# Antibody variants against bacterial 50S ribosomal protein L29

The target was bacterial 50S ribosomal protein L29: MEFTEDDLREAKRQIDSILHKLRETVKTLESKEHAERYRSQVTLTRRRIKAFEIANRLIEEKRQAVPD

The starting antibody Fv, numbered sequentially along each chain, was: VH: QVQLVESGGGVVRPGRSLRLSCAASGFTGRVLFENWVRQAPGKGLEWVAFINVKRGTTYYRDSVKGRFTISRDDSKNTLYLQMNSLRTEDTAVYYCARLEVDYDYGSDDDDAKEVWGLGTTVTVSS VL: DIVMTQSPLSLSVTPGEPASISCRSSQSLINDRGYNILDWYLQKPGHSPQLLIYLASERDSGVPDRFSGSGSGTEYTLKISRVEAEDVGVYYCMQSNEPSSTFGQGTKLEIK

Predicted starting complex, target first:
Amino acid sequence: MEFTEDDLREAKRQIDSILHKLRETVKTLESKEHAERYRSQVTLTRRRIKAFEIANRLIEEKRQAVPD
Amino acid sequence: QVQLVESGGGVVRPGRSLRLSCAASGFTGRVLFENWVRQAPGKGLEWVAFINVKRGTTYYRDSVKGRFTISRDDSKNTLYLQMNSLRTEDTAVYYCARLEVDYDYGSDDDDAKEVWGLGTTVTVSS
Amino acid sequence: DIVMTQSPLSLSVTPGEPASISCRSSQSLINDRGYNILDWYLQKPGHSPQLLIYLASERDSGVPDRFSGSGSGTEYTLKISRVEAEDVGVYYCMQSNEPSSTFGQGTKLEIK
């Protein structure tokens, strides 16, 4: 399946927006006075951040592979 | 790879003290939370104490409050459990457990991992 | 403290057959963000406990998909769709919805 540069750019922009929200969520959860109550939520959120970072890396690698 | 190794267990009489250590070996990430969990012979798991590493906040099960103290030396990446006024019902294998974030090449955010030690045996008998 | 009650306490299963373990809590384990703060652990013979399921239904990294968790509020279930020889050990549910975490009594799973 071939994706245009516009497709890849928009996908990255959307993922960057999601990552920003997830990172802010992690900061909030870890800074709570009783953060231990949210430790499993922190785990889930960090694993999702990692997954989206991997997706962004693959998207950027595809964008840098310039077709003729 | 992270390994947690407990030490400081032994055989003591009631009323005595022991200090358990839990040291990490290998590459470690940022530590968020640490626990002591114990298991009496032939029995189930029982949570003992907790520390929030960033805040220093601690919690204890009721039966050990005032007798046990959880603490941490950040420079040595080592967790401790000071056990005073030991009782026969404190006899158990003591495990340390932690939640930490691993580092990946080229990434600022890491997967969170729960890591358990191998346990150290405490026997309290007259 | 929140009391965690497991059923059954012992289970003997033919390899390849399903297994189901239930866990009931004395209070709701739903936190202020709507998550079920209930974990499942396996302690294999001679080993430290290992996390299987967190947030009632999320598999830990490397846990086979034949393990699944479900439930909400005060009743939770761990299912193994096809039991294998490596699954023997003692299964514990644990709540951490309060700082004083508590485990169930454990369920010993054996192969018959």

All structures and binding effects described here were computed, and it would take experiments to confirm them.

## 1. Heavy p.Phe33Arg and p.Asn52Ile, light p.Tyr35Ser

Heavy Phe33 rested against target Ala35, Glu36 and Arg39, heavy Asn52 grazed the first two, and light Tyr35 leaned on target Gln41. Against the starting design, the first baseline, the predicted effect was strongly negative. No reliable binding arrangement emerged. Putting arginine beside target Arg39 may have caused repulsion, but the edits could not be separated.

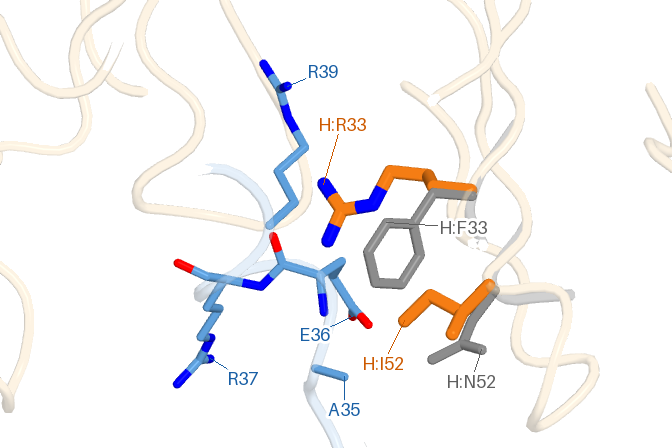
Heavy p.Phe33Arg and p.Asn52Ile are overlaid on the baseline pose near target Ala35, Glu36 and Arg39, with old side chains gray, new ones orange and target residues blue. Each close-up shows one of several predicted models, with close polar atoms joined by dashes; the text goes by what most predictions agree on, which may be fewer bonds.

## 2. Light p.Asp32Ile

Light Asp32 lay against target Tyr38 and hydrogen-bonded to it. The edit was predicted to diminish binding and left the antibody's placement uncertain. Isoleucine's side chain cannot form hydrogen bonds, which may explain the loss.

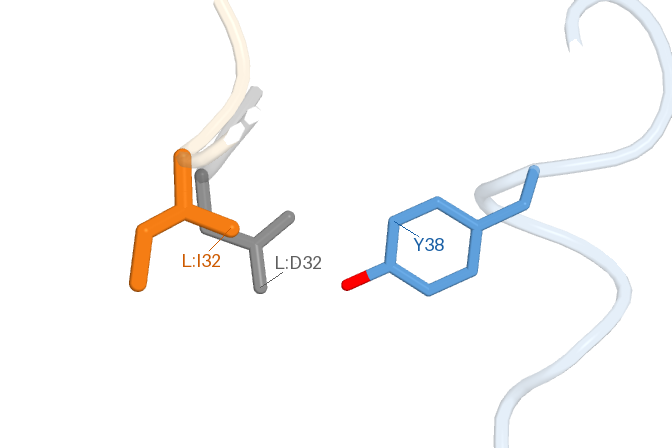
Light p.Asp32Ile is shown beside target Tyr38.

## 3. Heavy p.Arg55Lys, light p.Arg59Leu

Heavy Arg55 hydrogen-bonded to the target's Ser31 backbone and touched its Glu33, while light Arg59 only brushed target Arg47. The pair was predicted to be harmless but offered no advantage, so the baseline stayed. Lysine kept the backbone bond and leucine remained peripheral, probably explaining the tolerance.

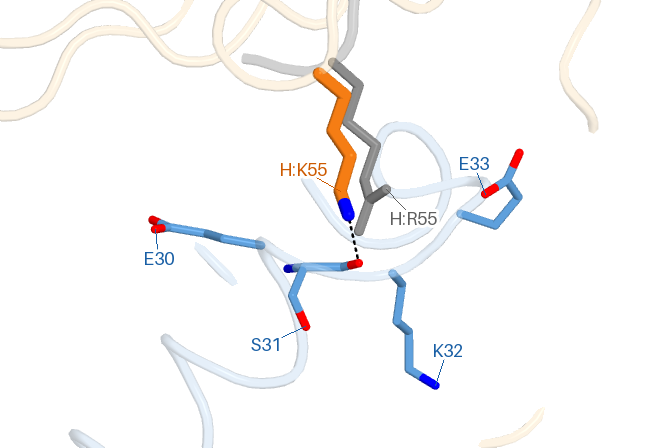
Heavy p.Arg55Lys appears with target Ser31, Lys32 and Glu33.

## 4. Heavy p.Leu99Gln, light p.Asp32Ile

Heavy Leu99 sat against target Arg39, and light Asp32 bonded to target Tyr38. The modelled interface deteriorated sharply, with no dependable pose. The drop exceeded that from the light edit alone, suggesting that glutamine was a poor substitute for leucine's nonpolar packing.

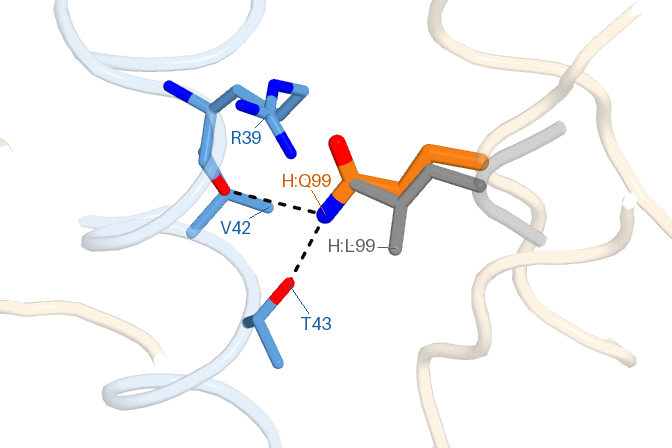
Heavy p.Leu99Gln is drawn with target Arg39, Val42 and Thr43.

## 5. Heavy p.Asp111Tyr, light p.Ser61Tyr

Heavy Asp111 formed a salt bridge with target Arg47, which light Ser61 scarcely reached. The modelled interaction got weaker, and its geometry was unresolved. Either the lost charge or crowding by two large rings could have contributed.

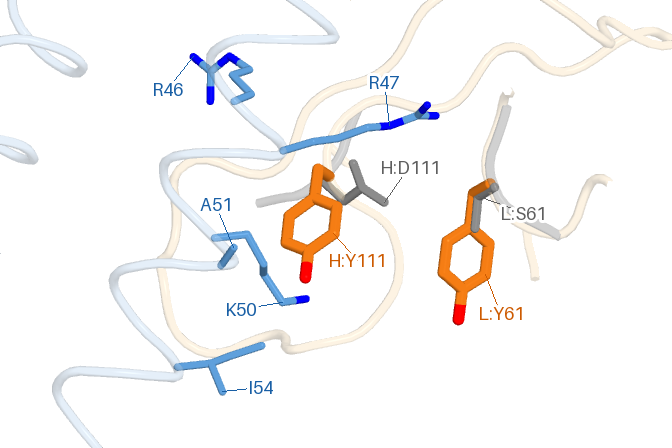
Heavy p.Asp111Tyr and light p.Ser61Tyr are overlaid on the baseline pose near target Arg46, Arg47 and Lys50.

## 6. Heavy p.Leu99Tyr

Heavy Leu99, in CDR-H3, made packing contact with target Arg39. Tyrosine was predicted to boost binding greatly, and this variant became the baseline.

The ring kept that packing, while the new residue hydrogen-bonded to the backbone of target Arg39 and Thr43 and to the Thr43 side chain. A broad packing surface tipped with a hydroxyl apparently suited this stretch of helix, outweighing a lost bond between light Tyr54 and target Arg47.

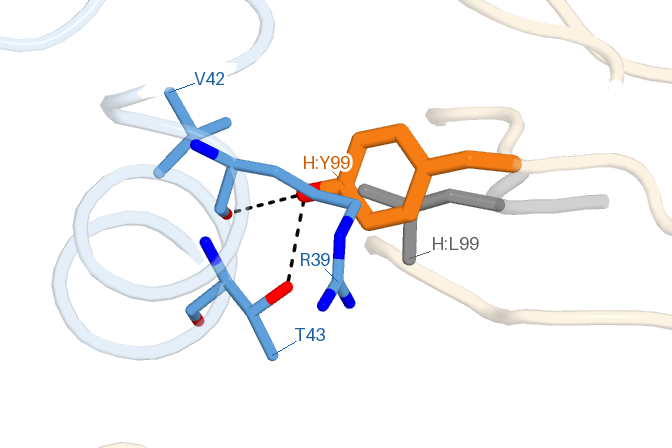
Heavy p.Leu99Tyr is shown with target Arg39, Val42 and Thr43.

## 7. Heavy p.Arg30Trp

Heavy Arg30 made a salt bridge with target Glu30 but also sat near the like charge of target Arg46. The edit was predicted to be harmful. Tryptophan found no lasting partner, suggesting that the bridge was worth more than relief from the repulsion.

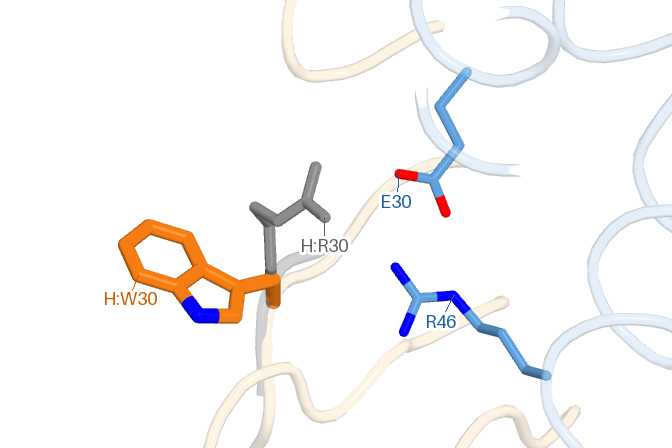
Heavy p.Arg30Trp appears with target Glu30 and Arg46.

## 8. Heavy p.Tyr59His, light p.Asp32Asn and p.Asp60Thr

Heavy Tyr59 and light Asp32 hydrogen-bonded to target His34 and Tyr38, respectively, and light Asp60 paired with target Arg47. The modelled interaction got much weaker, leaving no trustworthy contacts to inspect. Disturbing several polar anchors together was a plausible cause.

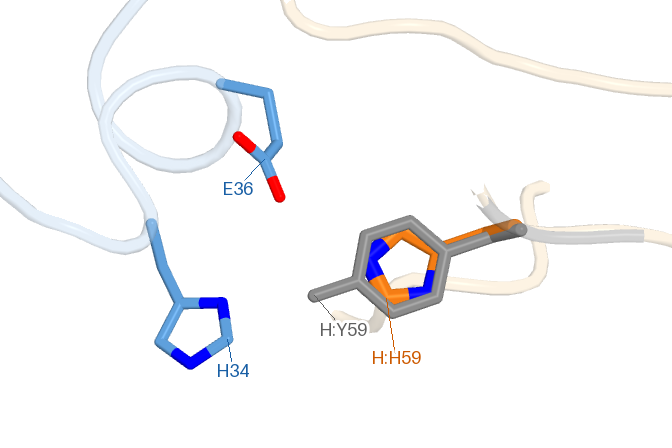
Heavy p.Tyr59His is superimposed on the baseline pose beside target His34 and Glu36.

## 9. Heavy p.Phe33Tyr, light p.Asp39Lys and p.Ser96Arg

All three positions bordered target Arg39: heavy Phe33 packed against it, light Asp39 formed a salt bridge, and light Ser96 grazed it. The combination was predicted to be very harmful. The complex could not be placed reliably, but adding two positive side chains around an arginine probably replaced attraction with repulsion.

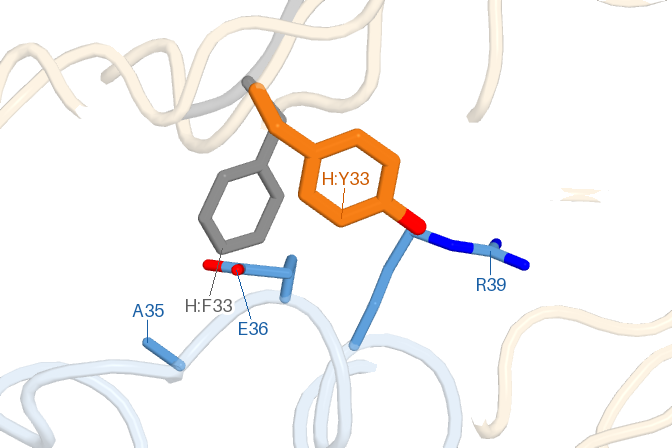
Heavy p.Phe33Tyr is overlaid on the baseline pose near target Ala35, Glu36 and Arg39.

## 10. Light p.Ser96Glu

Light Ser96, in CDR-L3, had only marginal contact with target Arg39. The predicted effect was neutral, and the edit was not kept. Glutamate gained a salt bridge to target Arg39 and a hydrogen bond to target Ser40. With two antibody acids already near that arginine, another may have added little.

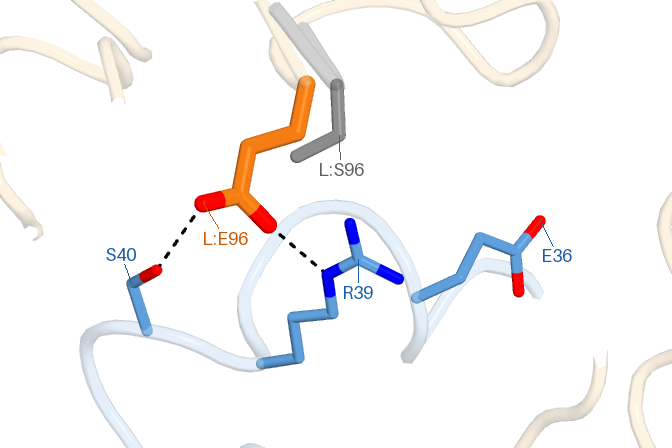
Light p.Ser96Glu is drawn with target Glu36, Arg39 and Ser40.

## 11. Heavy p.Phe50Trp

Heavy Phe50, in CDR-H2, lay against target Glu36. With tryptophan there, the modelled interface deteriorated. The larger ring kept that contact and hydrogen bonds appeared elsewhere, so the contacts did not explain the decline.

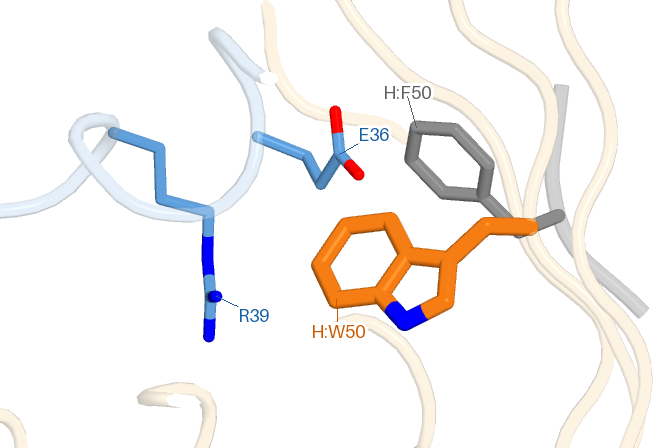
Heavy p.Phe50Trp appears beside target Glu36 and Arg39.

## 12. Heavy p.Phe50Tyr and p.Arg55Tyr

Heavy Phe50 touched target Glu36, while heavy Arg55 engaged target Glu33 and the Ser31 backbone. The predicted effect was negative. Both tyrosines preserved those contacts and neighbors gained bonds to target Glu33, but heavy Ala112 lost its backbone bond to target Arg47. The cause remained unclear.

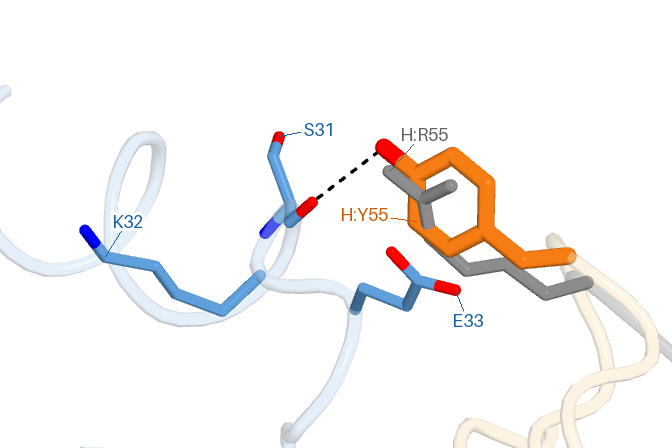
Heavy p.Arg55Tyr is shown with target Ser31, Lys32 and Glu33.

## 13. Heavy p.Tyr99Asn

Heavy Tyr99 held target Arg39 and Thr43 through packing and hydrogen bonds. Asparagine was predicted to diminish binding severely, and no convincing pose remained. Although polar, it probably lacked the reach and surface to do tyrosine's job.

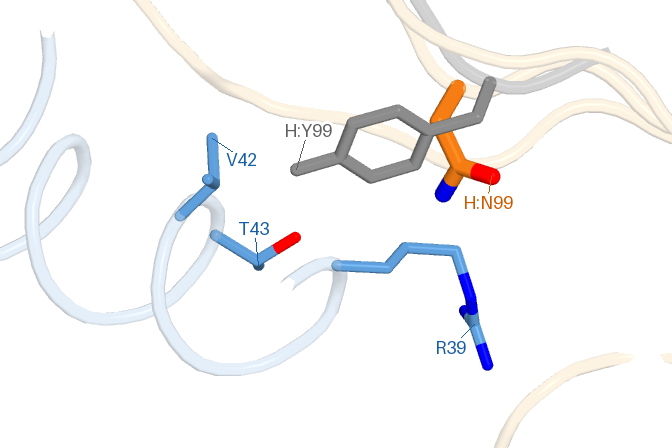
Heavy p.Tyr99Asn is drawn with target Arg39, Val42 and Thr43.

## 14. Heavy p.Tyr59Ser, light p.Tyr35His and p.Asp39Trp

Heavy Tyr59 bonded to target His34, light Tyr35 rested on target Gln41, and light Asp39 paired with target Arg39. The modelled interaction became far weaker, with no settled arrangement. Trading a salt bridge for a bulky ring was one likely cost, though any of the edits could have mattered.

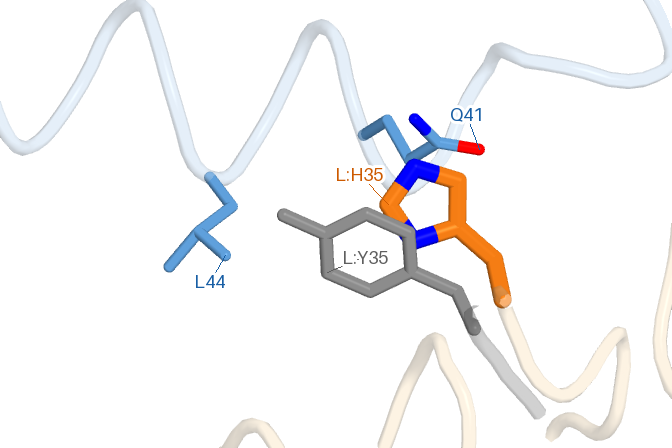
Light p.Tyr35His is superimposed on the baseline pose near target Gln41 and Leu44.

## 15. Heavy p.Asp102Ser, light p.Arg33Asp

Heavy Asp102 bonded through its backbone to target Arg46. Light Arg33 lay against target Leu29, Tyr38 and Gln41, close to the target's positive Lys32. The modelled interface improved, and both edits entered the baseline.

Heavy Ser102 kept the backbone bond, while light Asp33 exchanged the packing for a hydrogen bond to target Gln41. Removing repulsion near target Lys32 may have helped, but neither edit was tested alone.

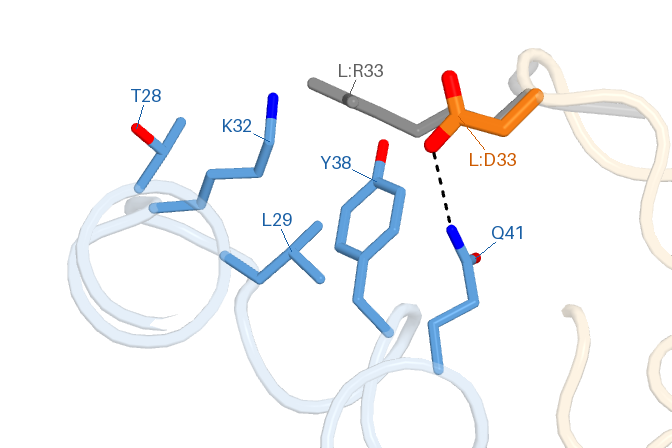
Light p.Arg33Asp appears with target Leu29, Lys32, Tyr38 and Gln41.

## 16. Heavy p.Arg55Asn, p.Tyr103Asp and p.Asp111Ser

In this baseline, heavy Arg55 bonded to the target backbone at Ser31 and Lys32 and touched target Glu33. Heavy Tyr103 had no consistent partner, and heavy Asp111 rested against target Arg46. Together, the edits were predicted to be helpful, and all were carried forward.

Heavy Asn55 bonded to the backbone of target Glu33. Target Arg46 gained a salt bridge from heavy Asp103, a bond to its backbone from heavy Ser111, and a hydrogen bond from heavy Tyr105. This network plausibly drove the gain, although no single edit could be credited.

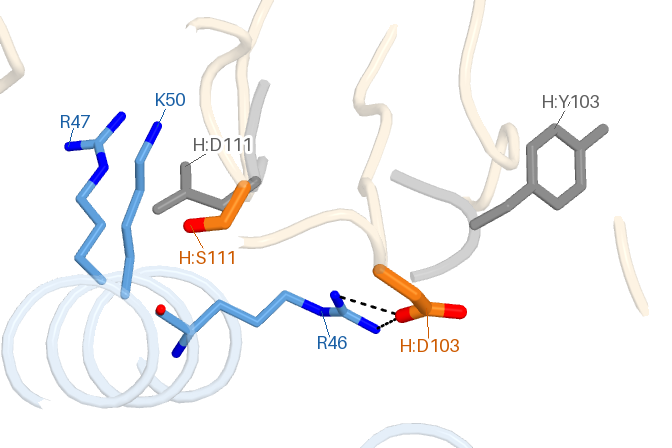
Heavy p.Asp111Ser and p.Tyr103Asp are shown with target Arg46, Arg47 and Lys50.

## 17. Heavy p.Ser111Asp, light p.Ile37Ala

Heavy Ser111 touched target Arg46 and bonded to its backbone, while light Ile37 skimmed target Gln41. The predicted effect was negative, so the baseline stood. Aspartate formed a salt bridge and a backbone-directed bond with target Arg47 but gave up the bond to target Arg46, and alanine made no stable contact. The lost bond or the smaller light-chain side chain may have outweighed the new charge pair.

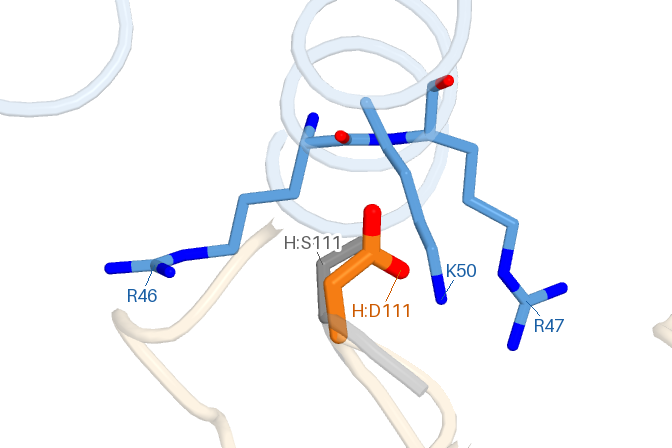
Heavy p.Ser111Asp is drawn with target Arg46, Arg47 and Lys50.

## What the predictions favored

Variant 16 was the best overall, with far stronger predicted binding than the start. It carried heavy p.Arg55Asn, p.Leu99Tyr, p.Asp102Ser, p.Tyr103Asp and p.Asp111Ser, plus light p.Arg33Asp.

Its sequence was: VH: QVQLVESGGGVVRPGRSLRLSCAASGFTGRVLFENWVRQAPGKGLEWVAFINVKNGTTYYRDSVKGRFTISRDDSKNTLYLQMNSLRTEDTAVYYCARYEVSDDYGSDDDSAKEVWGLGTTVTVSS VL: DIVMTQSPLSLSVTPGEPASISCRSSQSLINDDGYNILDWYLQKPGHSPQLLIYLASERDSGVPDRFSGSGSGTEYTLKISRVEAEDVGVYYCMQSNEPSSTFGQGTKLEIK

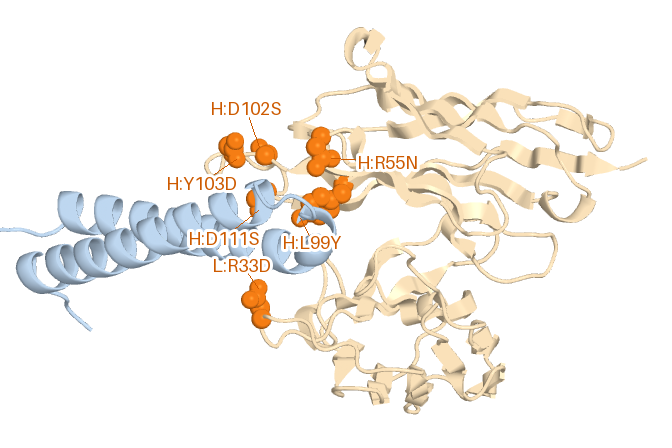
The whole final complex shows the target in pale blue and the antibody in pale orange, with side chains that differ from the start as orange spheres.

The predictions most clearly favored tyrosine at heavy 99, where it combined packing with hydrogen bonds along target Arg39 to Thr43. Around it, acids met the target's arginines: heavy Glu114 and light Asp39 at Arg39, heavy Asp103 at Arg46, and light Asp60 at Arg47. Single edits supported keeping heavy Arg30 opposite target Glu30, heavy Phe50 against target Glu36, and light Asp32 bonded to target Tyr38. Small polar or acidic residues at heavy 55, 102, 103 and 111 and light 33 were favored in combination.

The predictions argued against amide side chains at heavy 99, larger rings at heavy 50 and, less certainly, positive charges around target Arg39. Extra contacts alone were a poor guide, since some variants gained salt bridges or hydrogen bonds without any gain in predicted binding.